Interviewer: The target is a nuclear transport factor 2 family protein from an unclassified Caulobacter.

Target sequence: MTAEAERSAQQAVLAKAYEAVNAQDLVGVRDTLHPDATWPDTLEGGRLHGREAILAHFEQLFALTRPNIQLIRIVGETDGALDVEVQLLVQDHKGHIWSDTRARLTYRFADSLLSDVIILSGV

Starting minibinder: MPYSLEERLSFLKFVLDARKNGLDKSEELYEIYKEYAKYRGSLPGMTEEEFKEQFEFVKEVLD

The predicted pose of the binder on its target:
Amino acid sequence: MTAEAERSAQQAVLAKAYEAVNAQDLVGVRDTLHPDATWPDTLEGGRLHGREAILAHFEQLFALTRPNIQLIRIVGETDGALDVEVQLLVQDHKGHIWSDTRARLTYRFADSLLSDVIILSGV
Amino acid sequence: MPYSLEERLSFLKFVLDARKNGLDKSEELYEIYKEYAKYRGSLPGMTEEEFKEQFEFVKEVLD
Repeated sequence: MTAEAERSAQQAVLAKAYEAVNAQDLVGVRDTLHPDATWPDTLEGGRLHGREAILAHFEQLFALTRPNIQLIRIVGETDGALDVEVQLLVQDHKGHIWSDTRARLTYRFADSLLSDVIILSGV
Repeated sequence: MPYSLEERLSFLKFVLDARKNGLDKSEELYEIYKEYAKYRGSLPGMTEEEFKEQFEFVKEVLD
């Protein structure tokens, strides 16, 4: 796979992940995650390890809130990573807005699947 | 809004877990919260008055 093809696949899988999050689609989220992925735990702090722990986290998050994430721009692309700016809207299930912020994140990939996320700001 | 999304979500989770363990009154929870917030960076520091306000808001959301 060429470097350009790999970057295109990485952007496509990130787009699929956002579509799944916005639909609260756990199966869709699972399909974008590397089995050994790590993720920030925004509910209990620290980091989650492994796809199944991350899915349990998203299940809990979707039970409590309705997140919506929209890509604004790709800020940078480096070896196996995408640095992005997004608009992150989080509502509860009664429609109250908990947060509506511009956020910066770095996503890393392994085997064209999401393998890590670092929150830079806005969360 | 004085709290980040992570802080608000972590606070929500703290209250939810407390309710699962039968603790649902702000005065019961504030001293526990203060101790946990020292060691969990995702939980914001709060005065007792701020805690009561946020607790009542989250309680309305969870109910």

Designer: All structures and binding outcomes here are computed predictions about the interface, with no experiment behind them.

Interviewer: Is the binder mutation Glu6→Ile a gain, a loss or neutral for binding?

Designer: Neutral, by prediction. Ile6, in the first helix, keeps glutamate's contact with target Thr42 and adds target Val123, but binder Ser10 loses its hydrogen bond to the Thr42 backbone. These changes may cancel. The starting design remains our baseline.

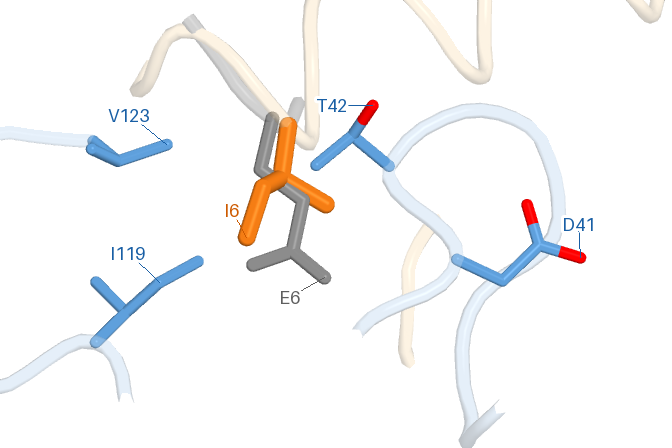
Glu6→Ile, with the old side chain gray, the new one orange, and target Asp41, Thr42, Ile119 and Val123 blue. The close-ups each come from a single predicted structure, whose polar contacts are dashed; a bond that most other predictions lack is treated as absent in the text.

Interviewer: Which binds more strongly, Leu9→Arg or the baseline?

Designer: The baseline, by a wide predicted margin. Leu9, in the first helix, rests against target Thr42 and Leu61, whereas the mutant has no reliable bound arrangement. Burying a charge in this largely nonpolar spot is probably costly.

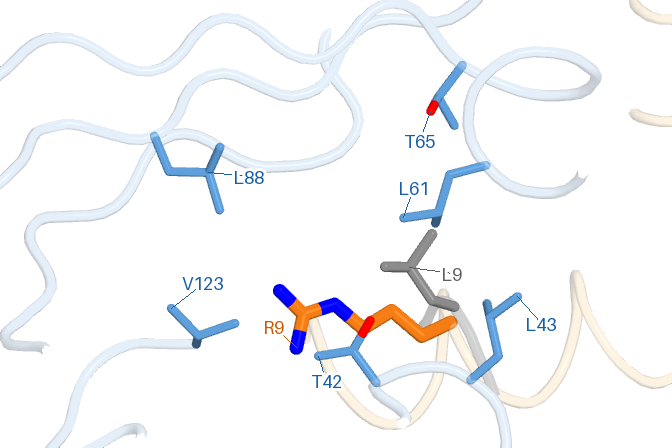
Leu9→Arg among target Thr42, Leu43, Leu61 and Thr65.

Interviewer: Could Arg8→Gln, Leu12→Asn and Ser42→His cost the binder some grip?

Designer: Yes, the predicted grip loosens sharply, and the binder's placement becomes uncertain. In the baseline, Arg8 lies against target Trp98 and hydrogen-bonds to its backbone, Leu12 touches target Leu64 and Trp98, and loop residue Ser42 grazes target Glu44 and Gly45. Polar asparagine may spoil the hydrophobic packing, though no mutation is isolated.

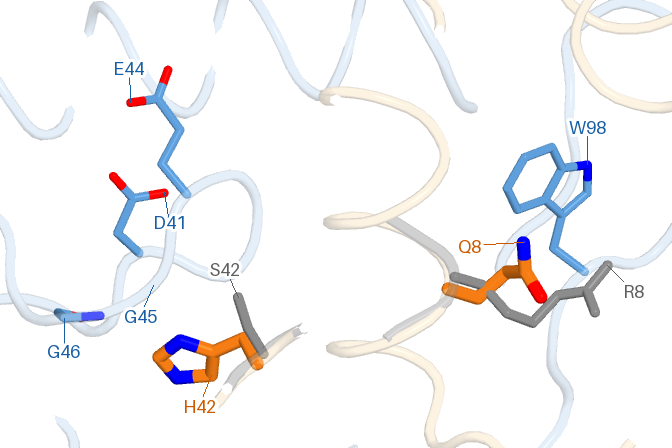
Ser42→His and Arg8→Gln laid onto the earlier design's pose, near target Glu44, Gly45 and Trp98.

Interviewer: How would you label Leu5→Gln with Glu6→Tyr and Leu16→Arg?

Designer: A large predicted loss, with no dependable docking. Binder Leu5 normally nestles against target Leu88, Val90, Ser99 and Val123, Glu6 meets target Thr42, and Leu16 covers target Leu64. Making both leucines polar plausibly weakens both ends of the helix's binding face.

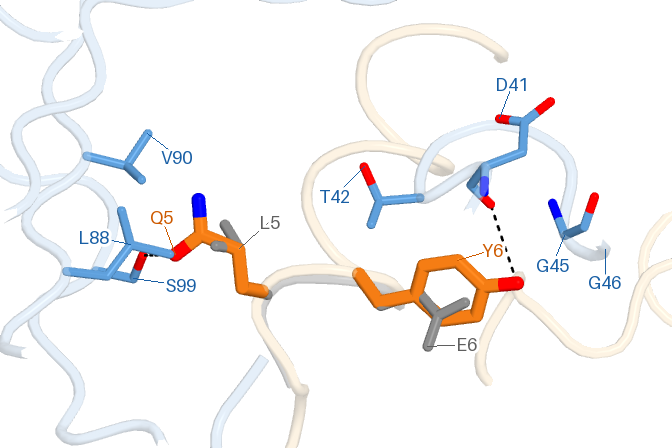
Leu5→Gln and Glu6→Tyr near target Thr42, Leu88, Val90 and Ser99.

Interviewer: How does Arg8→Lys with Gln54→Trp rank against the baseline?

Designer: The mutant is predicted to bind far more strongly and becomes the baseline. Lys8 preserves arginine's packing and backbone hydrogen bond with target Trp98. In the third helix, Gln54 has no steady partner, but its replacement also reaches Trp98. Binder Phe57 gains target His96, while binder Leu9 eases off target Leu61. The added aromatic packing is the likeliest explanation, although the two mutations come together.

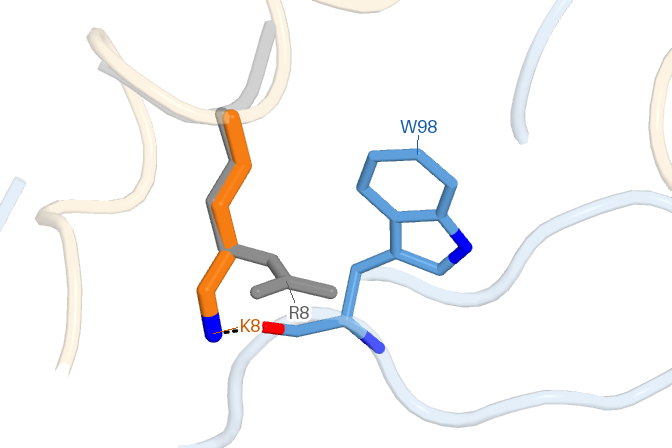
Arg8→Lys beside target Trp98.

Interviewer: Might Leu9→Phe, Trp54→Leu and Glu60→Tyr loosen the hold?

Designer: Yes, greatly, in the prediction, which finds no convincing complex. The mutant removes the binder's new ring from target Trp98 and enlarges two lightly engaged residues: Leu9, near target Leu43 and Leu61, and Glu60, near target Lys94. Either lost packing or crowding could be responsible.

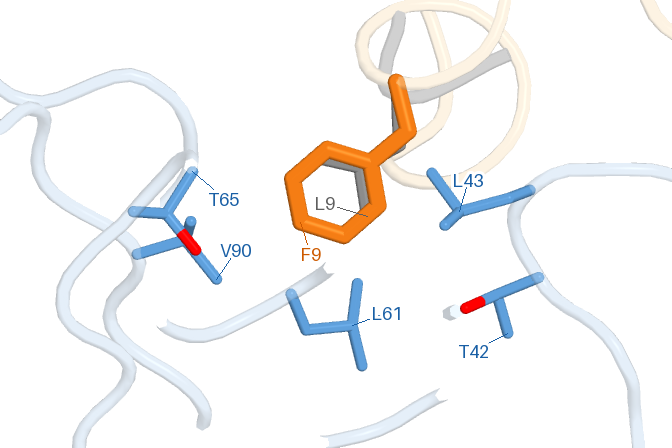
Leu9→Phe among target Thr42, Leu43, Leu61, Thr65 and Val90.

Interviewer: Gain, loss or neutral for Leu5→Met with Leu12→Tyr?

Designer: A large computed loss, without a trustworthy binding position. Leu5 fits the target patch around Leu88 and Val90, and Leu12 sits against target Leu64 and Trp98. Both replacements retain hydrophobic character, so shape may matter at one or both sites.

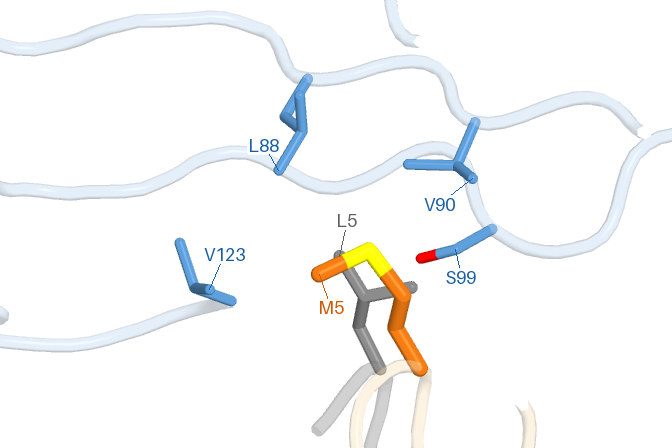
Leu5→Met against target Leu88, Val90, Ser99 and Val123.

Interviewer: Which is stronger, Ser4→Thr or the baseline?

Designer: Neither; they look equivalent in the model. Either side chain at this loop position only brushes target Val123, so the extra methyl group seems to have little to do. The baseline keeps serine.

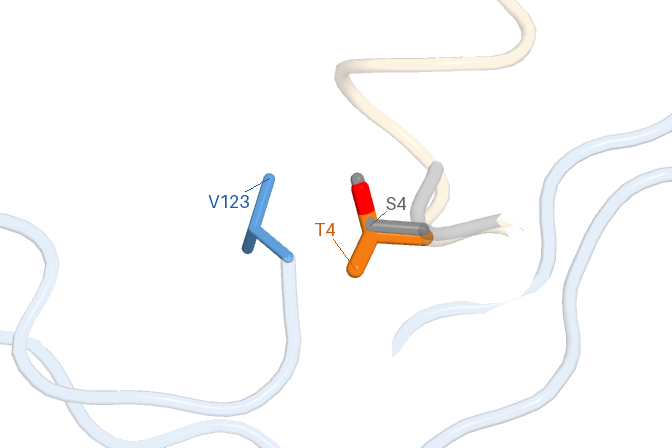
Ser4→Thr near target Val123.

Interviewer: Could Leu5→Glu with Phe57→Arg weaken the grip?

Designer: Yes, the expected grip is far weaker, and the mutant cannot be placed with confidence. Charges replace both Leu5, on the target's Leu88 and Val90 patch, and Phe57, on target His96 and Trp98. Shedding water from those charges probably costs more than these surfaces repay.

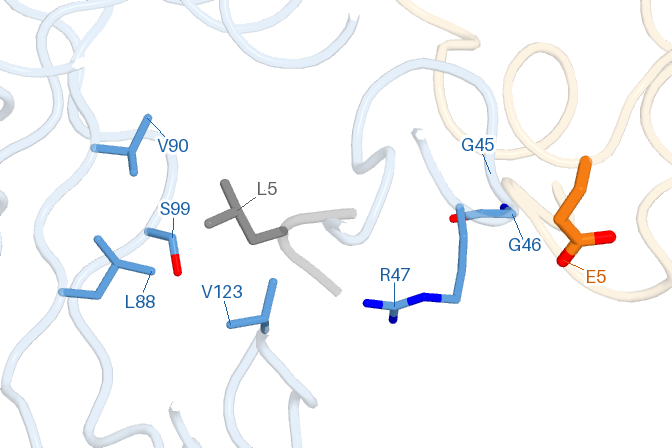
Leu5→Glu laid onto the earlier design's pose, near target Leu88, Val90, Ser99 and Val123.

Interviewer: What label goes on Lys8→Met, Leu9→Met and Arg40→Asp?

Designer: A large predicted loss. In the baseline, Lys8 hydrogen-bonds to the target backbone at Trp98, loop residue Arg40 does so at Leu43, and Leu9 makes only light contacts. Neither methionine nor aspartate can donate those side-chain bonds, which may be why no reliable complex emerges.

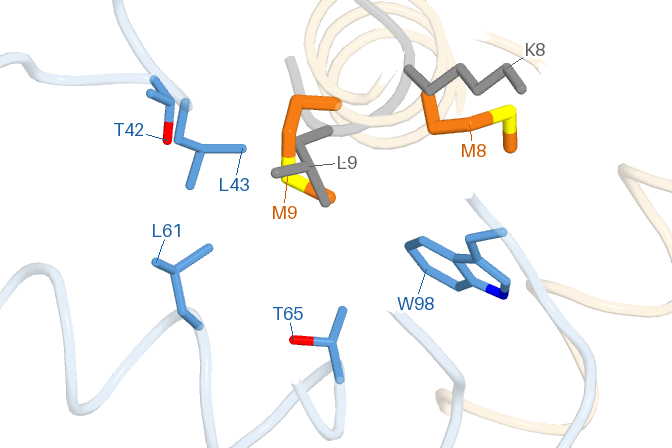
Leu9→Met and Lys8→Met near target Thr42, Leu43, Leu61 and Trp98.

Interviewer: How does Glu6→Ile rank against the present baseline?

Designer: The mutant is predicted to be stronger, and it is carried forward. Ile6 again adds target Val123 to the contact with target Thr42, and this time binder Ser42 gains a hydrogen bond to the backbone of target Glu44. The same mutation is neutral in the starting design, so its value appears to depend on the rest of the binder.

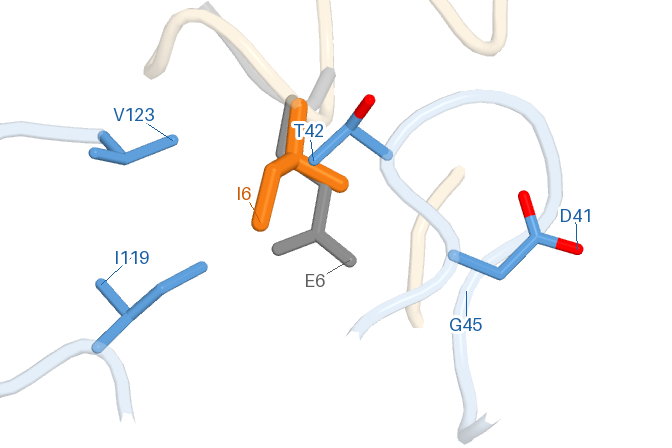
Glu6→Ile among target Asp41, Thr42, Gly45, Ile119 and Val123.

Interviewer: Could Ile6→Leu with Ser42→Lys cost some hold?

Designer: Yes, the modelled hold loosens greatly. Leu6 still touches target Thr42 and Val123, but Lys42 gives up serine's bond to target Glu44 and finds no lasting partner. Binder Leu5 also slips off target Leu88. The longer loop residue, the altered branching at position 6, or both may disturb the fit.

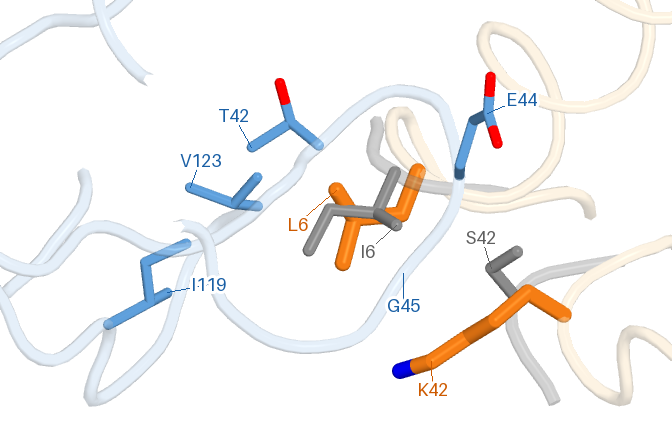
Ile6→Leu and Ser42→Lys near target Thr42, Glu44, Gly45 and Val123.

Interviewer: Is Met1→Arg with Ser4→Thr and Leu16→Tyr a gain, a loss or neutral?

Designer: A predicted gain, and all three join the baseline. Binder position 1 still lacks steady contact, position 4 still skims target Val123, and Tyr16 covers target Leu64 as leucine does. Binder Val61 even loses target Trp98. Tyrosine's broad ring might suit Leu64, but the contacts do not explain the gain.

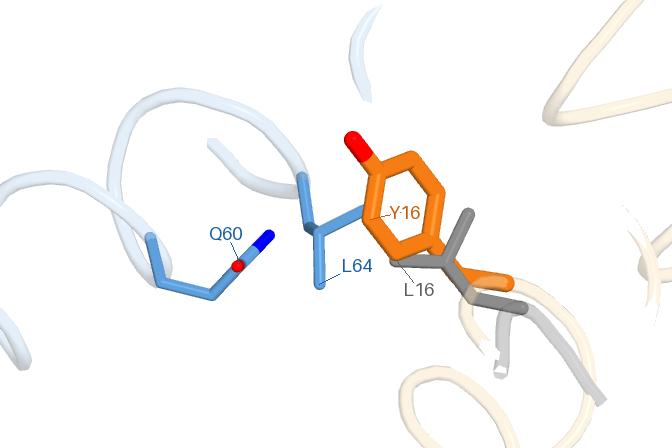
Leu16→Tyr beside target Gln60 and Leu64.

Interviewer: Which ranks higher, the baseline or Ile6→Tyr with Lys13→Val and Arg40→Asn?

Designer: The baseline is predicted to bind far more strongly. Tyr6 keeps isoleucine's partners. Val13, in the first helix, still meets target Leu43 and Gln60 but loses lysine's salt bridge to target Glu44, and Asn40 only grazes that glutamate where arginine lies against it. Binder Ser42 shifts its backbone partner from target Glu44 to Gly45, and binder Val61 regains target Trp98. Leaving Glu44 without its positive neighbors is a plausible cause, especially with binder Asp17 nearby.

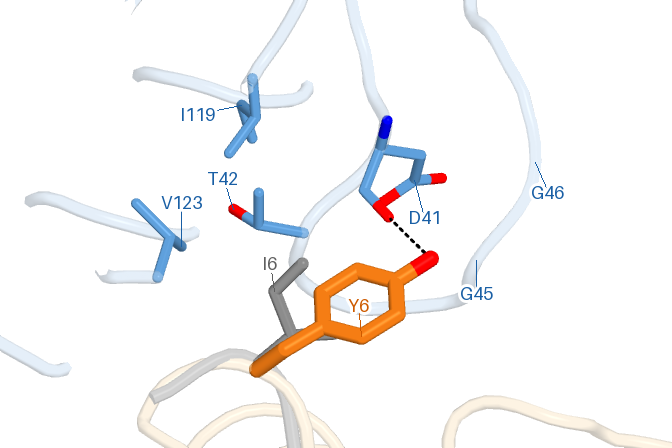
Ile6→Tyr among target Asp41, Thr42, Ile119 and Val123.

Interviewer: Might Lys13→Arg, Tyr16→Glu and Asp63→Pro loosen the grip?

Designer: Yes, the predicted grip falls steeply, leaving no clear binding arrangement. Arginine could in principle preserve the salt bridge to target Glu44, and binder Asp63 hardly reaches target Lys94. That makes the charge replacing tyrosine over target Leu64 a reasonable suspect, though an unproven one.

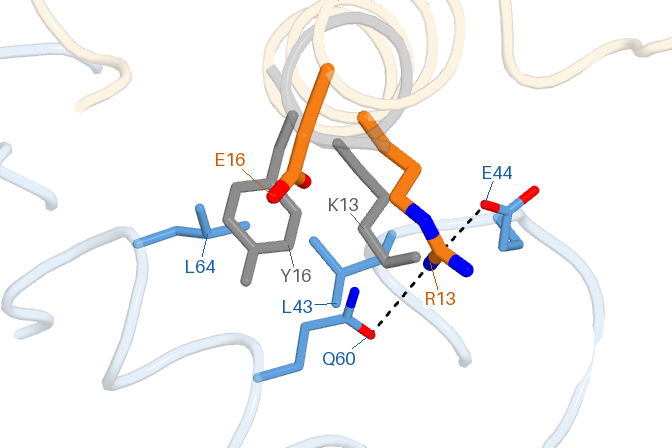
Lys13→Arg and Tyr16→Glu near target Leu43, Glu44, Gln60 and Leu64.

Interviewer: How would you classify Lys8→Pro, Leu9→Val and Leu12→Trp?

Designer: As a large computed loss, with no credible docking. Proline cannot make lysine's hydrogen bond to target Trp98 and may distort the helix. Tryptophan may crowd leucine's place against target Leu64 and Trp98, while valine shortens a side chain already in faint contact. Their effects cannot be separated.

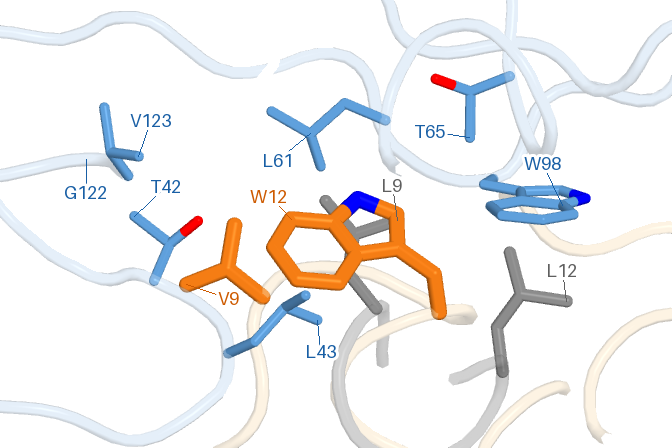
Leu12→Trp and Leu9→Val near target Thr42, Leu43, Leu61 and Trp98.

Interviewer: Which design comes out best overall?

Designer: The one carrying Met1→Arg, Ser4→Thr, Glu6→Ile, Arg8→Lys, Leu16→Tyr and Gln54→Trp. It is predicted to bind far better than the start, with a confidently modelled interface.

Final sequence: RPYTLIEKLSFLKFVYDARKNGLDKSEELYEIYKEYAKYRGSLPGMTEEEFKEWFEFVKEVLD

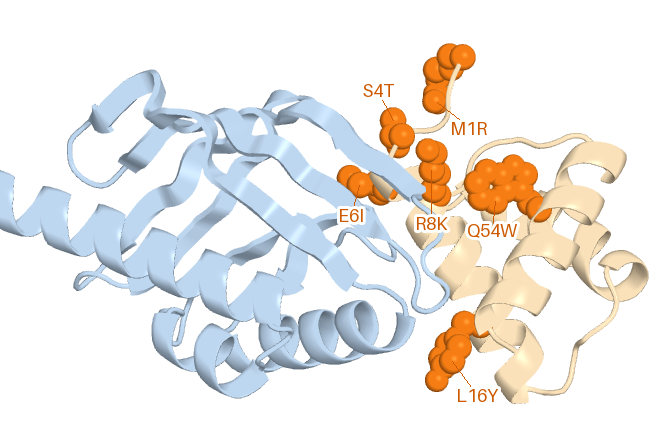
The whole final complex, with the target pale blue, the binder pale orange and side chains that differ from the start as orange spheres.

Interviewer: What does this target want from a binder?

Designer: The predictions favor a closely fitted hydrophobic face on the first helix: Leu5 on target Leu88, Val90 and Val123, Ile6 on target Thr42 and Val123, Leu12 on target Leu64 and Trp98, and Tyr16 on target Leu64. They also favor surrounding target Trp98 with the binder's aromatic Trp54 and Phe57 and nonpolar Val58, while a donor such as Lys8 bonds to its backbone.

Around target Glu44, they favor the binder's positive Lys13 and Arg40, with small, polar Ser42 bonding to the target backbone. They disfavor arginine at binder position 9, as well as mutants that put charged or small polar groups at 5, 12 or 16, bulky rings at 12, or proline in the first helix. Apart from Leu9→Arg, those warnings come from combined mutations, so each is less certain on its own.